Designing a minibinder for a thioredoxin-like protein

The surface this binder covered was built largely from loops, with a run of acidic side chains lying beside an exposed methionine and phenylalanine. It belonged to a thioredoxin-like fold domain-containing protein from Actinomycetota.

Target sequence: MANNPPLDLTLTPINGPGRSVNAWISMFHLVFVALDPSNERSRRILDTATRVFDTYDEADCRVAWLVAGDAADTRKFLGPLADEVLTFIDPDYTAIKAFGLATLPAIVHLGVDGSIANATEGWDPAGWRKLTDELSRVLKWTQPPIPWPTDPAPFDGAPLRALA

Starting minibinder, 82 residues: DEHREERRRILRLLRELAKQEDVVGIFSDYNPNWGPWLRRHRHDIADYILEYVEKNGIDSPEALSMEQVLELIKRYFKKVSQ

This is the structural model for those sequences.
């Protein structure tokens, strides 16, 4: 189950300096999709996640990838997606564990108050719809279509791999 | 939030700028990663522009010319590239 992270937890973009969670959420809700680059389940949800991110592209919330891997793993897994969307790397799983995530992929909505408003592990269309419904209501924004005919069948997340 | 709609208008402007070929020359040299850079940084740029507007007593972001907006984006780029 997801946990409220410490506000001083550092989230580090692949292309920029790390900043605290408190800094990332000071003006904007944070919505991220956490990915395991060693696991094909995470790859199966990339199109669905991109549709979610595109819906909020002009909204006053941050959308981001959070990747359980280093920069090289992330670039190999995401390719150009890592350049198009804010992309955090988490090579030692510190951020993923601080959010209390046990299985990936996952979607998380962290509100500006530092609280997890919603989180869902795996591809659970009802959970993703609940998250985006609440986010869109808070932002007074349109909701992404969830599910969509091209989305995969629902699936559970996979546990984090052990660090060597 | 009294600045929510102002932020959204700036975000819309930045999204449109990220798509335009003319904007890809903002940094003097053409760079195909310029659009993605704008997309990744749009929230912080919007915040930066709003801070400038408030600090300088400007009525709203709409009072800025496109030239002024582009200059603020360039200033932000230099700030984060140091």

Every structure and outcome here was predicted by computation, and none was checked in an experiment.

Two binder helices made the starting contacts. From helix 1, R4, R8, R12 and R15 formed salt bridges with the target's acidic loop at D57, E58 and D60. From helix 3, R39 and R42 paired with target D57, H43 lay against target F28, and D44 met target R19 and R62. Each mutant was made from the best binder so far, called the parent, and compared with it.

L11->F + W34->P was a predicted gain for binding. In helix 1, L11 had touched only target E58, whereas the larger phenylalanine also reached F28, A59 and D60. Position 34, in helix 3, made no lasting contact in either form. Broader packing is a plausible explanation, though the two mutations were not separated. This mutant became the parent.

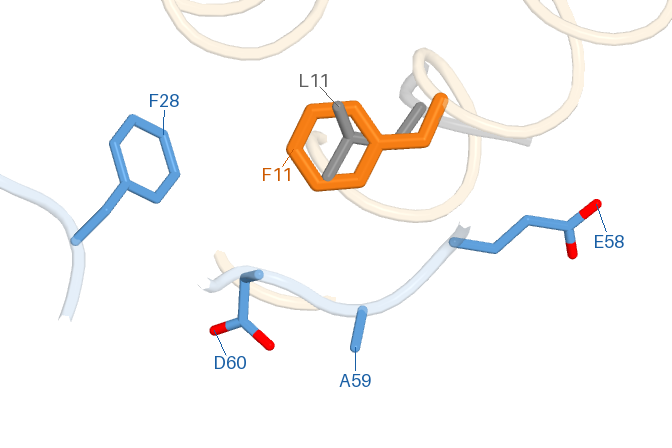
L11->F beside target F28, E58, A59 and D60, with the old side chain gray, the new one orange and target residues blue. These views use one predicted model apiece and draw its polar contacts as dashes; the text counts only contacts that most of the models share.

The mutant R42->Y + D47->P was classed as strongly affinity-reducing in the prediction. R42 had hydrogen-bonded to the backbone of target Y56 and D57, and D47 had rested on target F28. The mutant could not be placed reliably. Lost hydrogen bonds or a proline distorting helix 3 could each account for that.

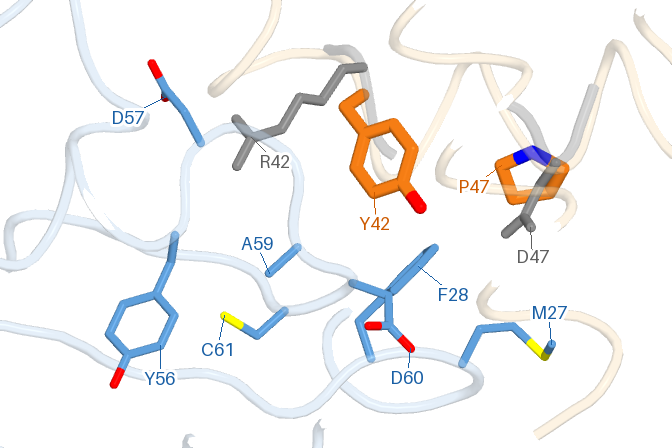
R42->Y + D47->P overlaid on the parent's pose, near target F28, Y56 and D57.

Predicted affinity after R12->K + D44->Y was sharply reduced. R12 had lain against target E58, while D44 had bridged target R19 and R62. No dependable complex emerged. Lysine keeps a positive charge, but tyrosine gives up the negative one that suited those arginines, making it the likelier cause.

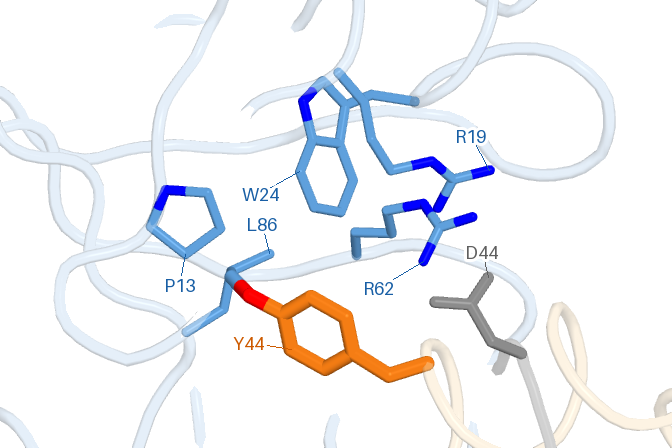
D44->Y near target R19, W24 and R62.

R40->V was a computed gain for binding. In helix 3, R40 had touched target D83, V85 and L86 and hydrogen-bonded to the D83 backbone. Valine let go of D83 but kept V85 and L86, and binder R15 regained a salt bridge to target D57. A compact nonpolar side chain probably suited those two hydrophobic neighbors better. The mutation was carried forward.

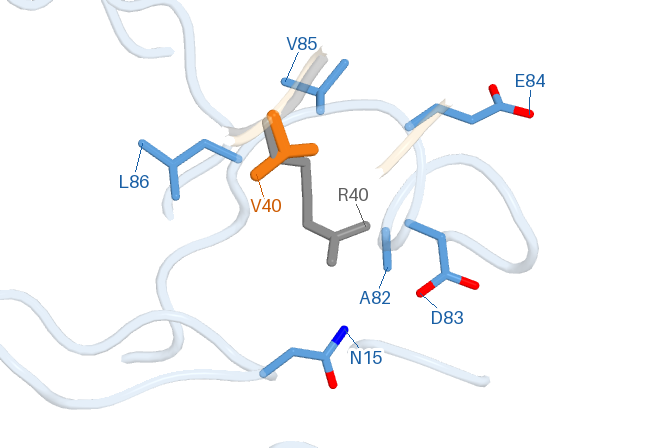
R40->V beside target D83, V85 and L86.

The prediction classed R4->W + R8->N as strongly affinity-reducing. Both helix 1 arginines had formed salt bridges with target D60, and R8 had also met the target's L139 backbone and W141. The mutant had no settled position, perhaps because neither replacement could answer the charge on D60.

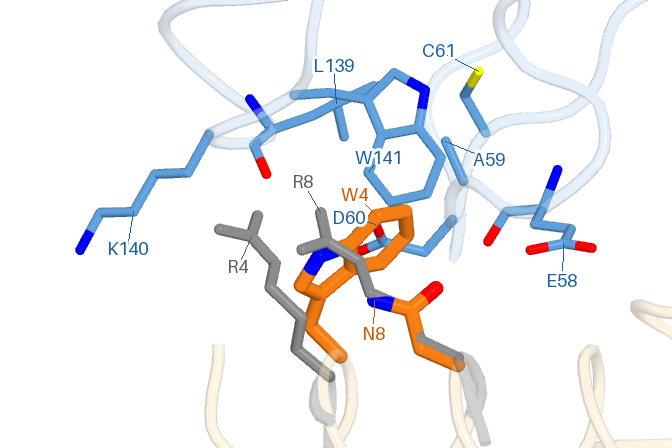
R4->W + R8->N overlaid on the parent's pose, near target D60, L139 and W141.

Modelled affinity after R39->K + E54->K fell steeply. From helix 3, R39 had linked target D54, D57 and the E84 backbone, while binder E54 had no regular partner on the target. The new complex was too uncertain to interpret. Lysine may not span as many partners as arginine's broad tip, although the charge reversal could also have mattered.

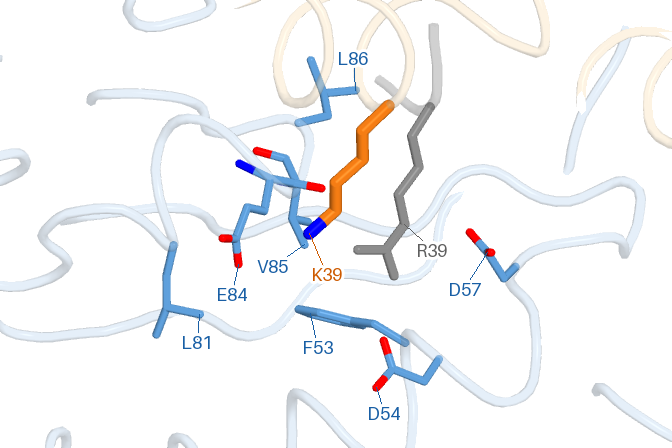
R39->K overlaid on the parent's pose, near target D54, D57 and E84.

D47->G was a large predicted loss for binding. The aspartate had leaned on target F28, but glycine only grazed M27. Removing the side chain probably left this hydrophobic patch less covered, and glycine's flexibility may also have loosened helix 3.

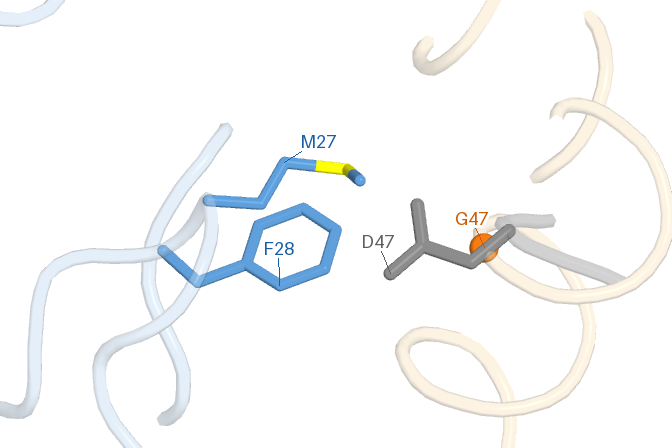
D47->G beside target M27 and F28.

R4->S + R7->Y was computed to be strongly affinity-reducing. In helix 1, R4 had paired with target D60 and touched L139, while R7 had lain on target F28. No clear binding arrangement was found. Serine is too short and uncharged to replace that salt bridge, but tyrosine's share of the loss remained unknown.

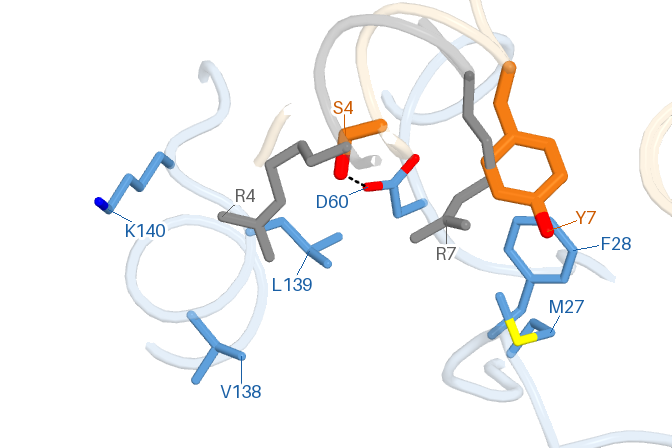
R4->S + R7->Y near target F28, D60 and L139.

Expected affinity after F11->I was greatly reduced. The ring had spanned target F28, E58, A59 and D60, and with isoleucine the binder had no reliable placement. Hydrophobicity alone was apparently insufficient here, which suggests that the ring's reach and flat shape mattered.

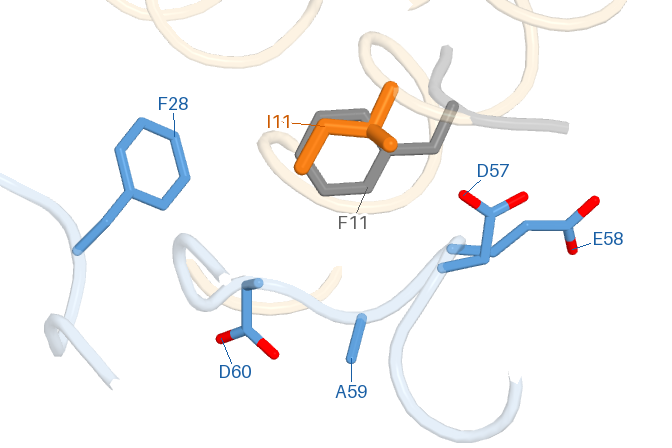
F11->I near target F28, E58, A59 and D60.

H43->Y + D47->Y was a heavy modelled loss for binding. H43 had nestled against target F28, C61 and R62, hydrogen-bonding to the C61 backbone, and binder D47 had also touched F28. The mutant's contacts could not be assigned. Two bulky rings one turn apart on helix 3 may have crowded this spot.

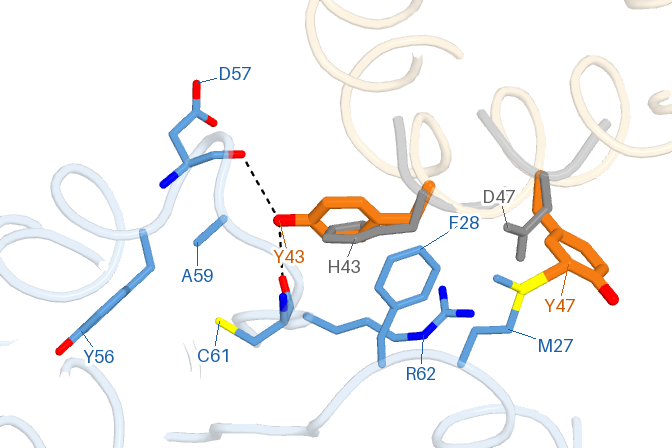
H43->Y + D47->Y near target F28, C61 and R62.

The mutant R8->W was predicted to be strongly affinity-reducing. Arginine had supplied a salt bridge to target D60, a hydrogen bond to the L139 backbone and packing against W141. Tryptophan gave no convincing complex, presumably because a neutral ring could not do all three jobs.

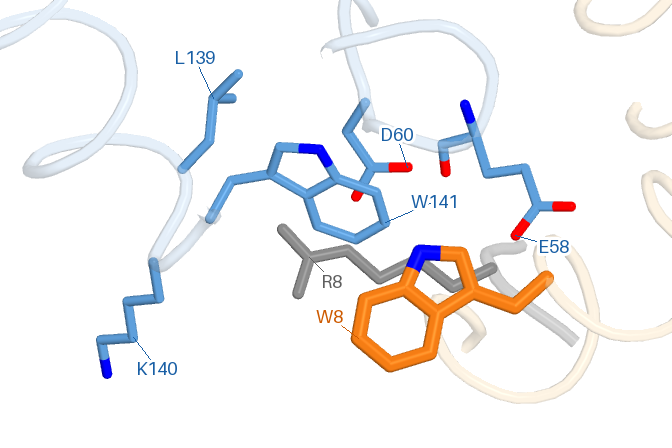
R8->W near target D60, L139 and W141.

Computed affinity after D44->Y alone dropped sharply. The mutation removed the carboxylate that had paired with target R19 and R62, and the binder's position became uncertain. Tyrosine here was therefore harmful even without R12->K, supporting a need for negative charge.

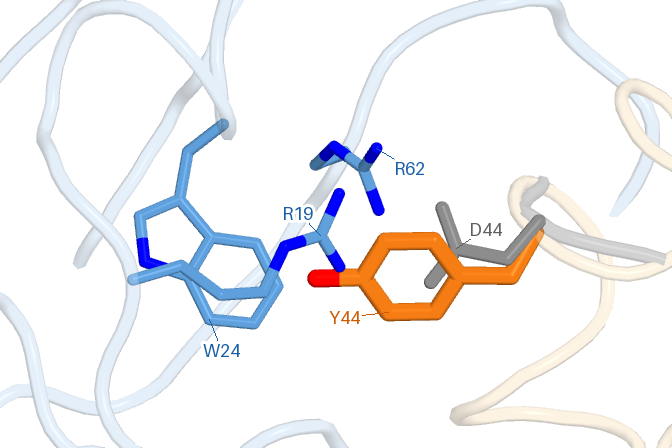
D44->Y overlaid on the parent's pose, near target R19, W24 and R62.

R7->Q + R42->P was a major predicted loss for binding. R7 had covered target F28, while R42 had held the target's D57 side chain and the backbone at Y56 and D57. No trustworthy fit was obtained. Proline cannot make those bonds and may have bent helix 3, though glutamine could have contributed.

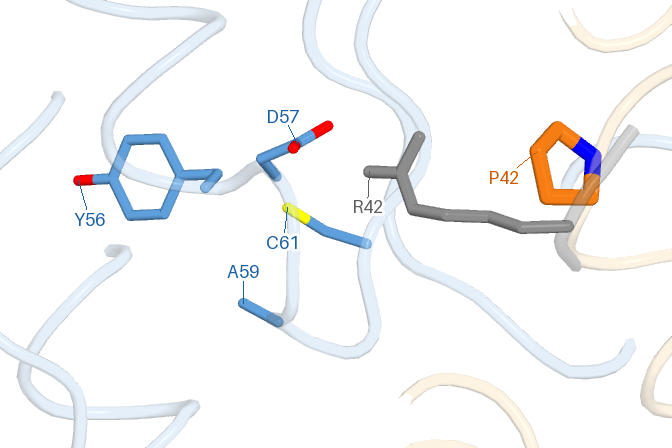
R42->P overlaid on the parent's pose, near target Y56 and D57.

R42->N came out as strongly affinity-reducing in the prediction, again without a well-defined complex. Asparagine can form hydrogen bonds, but it is short and neutral. Engaging both the target's D57 carboxylate and the nearby backbone probably took arginine's length and charge.

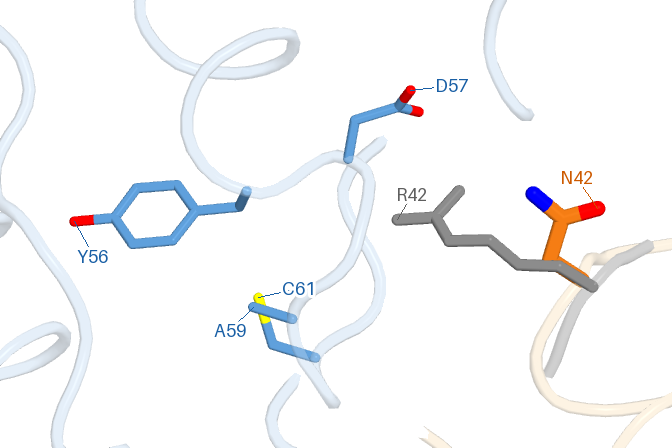
R42->N overlaid on the parent's pose, near target Y56 and D57.

Predicted affinity after R7->M + R39->K was much lower. Methionine preserved the contact with target F28. Lysine kept the salt bridge to target D57 but lost D54 and the E84 backbone, and binder D47 slipped off target F28. Both mutants containing K39 had now fared badly, casting suspicion on it without isolating it.

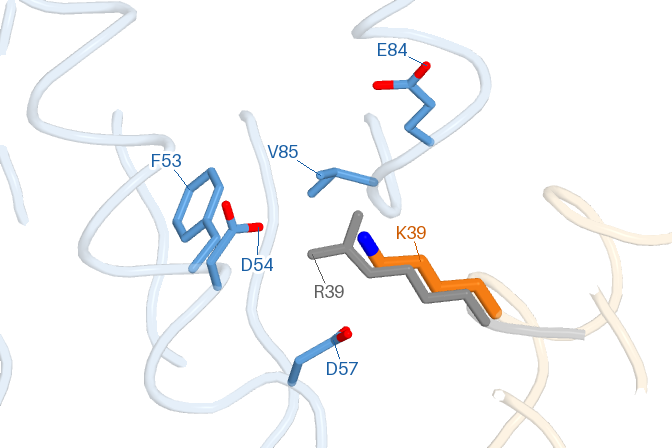
R39->K beside target D54, D57 and E84.

R7->F + V53->R was a modelled gain for binding. Where R7 had touched only target F28, phenylalanine covered both M27 and F28. Position 53, in helix 3, had no persistent target contact before or after. A ring on this nonpolar patch is the visible explanation, but R53 may have acted indirectly. Both mutations passed into the parent.

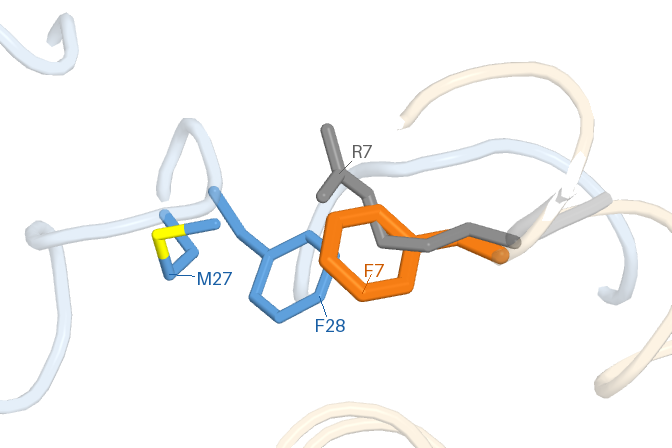
R7->F beside target M27 and F28.

The mutant R8->I + D44->N was computed to be strongly affinity-reducing. Isoleucine still touched target W141 but lost the bonds to D60 and the L139 backbone. Asparagine reached target R19 and R62 through hydrogen bonds in place of salt bridges, and the binder shifted on the surface. Neutral contacts seemed a poor substitute for charge pairs, though the blame could not be divided.

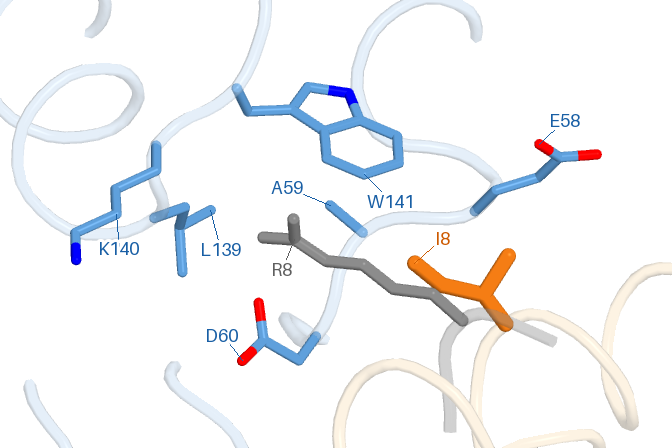
R8->I near target D60, L139 and W141.

Predicted affinity after D47->I improved. In this parent the helix 3 aspartate only brushed target M27, whereas isoleucine settled against both M27 and F28. Replacing a charge with a hydrocarbon side chain likely suited that greasy patch. The mutation was kept.

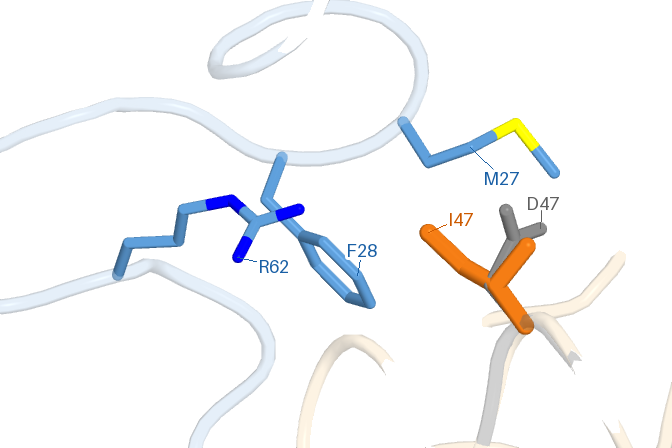
D47->I beside target M27, F28 and R62.

That mutant was the best design overall, predicted to bind far better than the start and with a confidently modelled interface. It carried R7->F + L11->F + W34->P + R40->V + D47->I + V53->R.

Final sequence: DEHREEFRRIFRLLRELAKQEDVVGIFSDYNPNPGPWLRVHRHDIAIYILEYREKNGIDSPEALSMEQVLELIKRYFKKVSQ

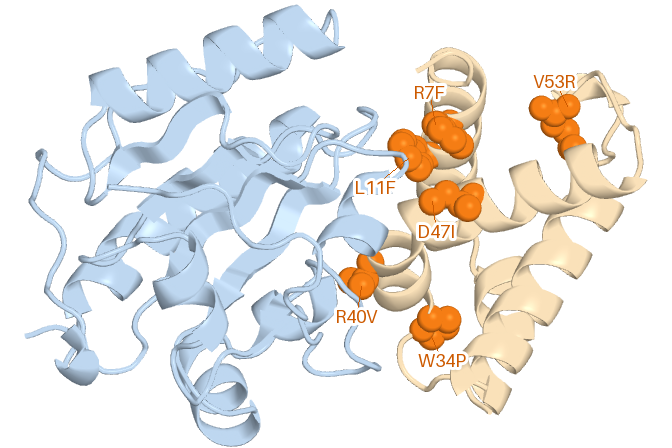
The whole final complex, with the target pale blue, the binder pale orange and side chains that differ from the start as orange spheres.

Against this target, the predictions favored nonpolar packing held within a set of charge pairs. On the nonpolar side, binder F7, F11 and I47 gathered around target F28, with F7 and I47 also covering M27, while binder V40 sat on target V85 and L86. Single mutations supported phenylalanine at 11, valine at 40 and isoleucine at 47, whereas F7 arrived only as half of a pair.

On the polar side, they favored binder arginines at 8 and 42, facing target D60 and D57, and an aspartate at 44, facing target R19 and R62. Binder R4, R39 and H43 also looked worth keeping, although that evidence came from double mutants. They argued against neutralizing these charge pairs, even with large aromatic or polar side chains, against trading the ring at 11 for isoleucine, and against glycine at 47 or, less certainly, proline at 42 or 47.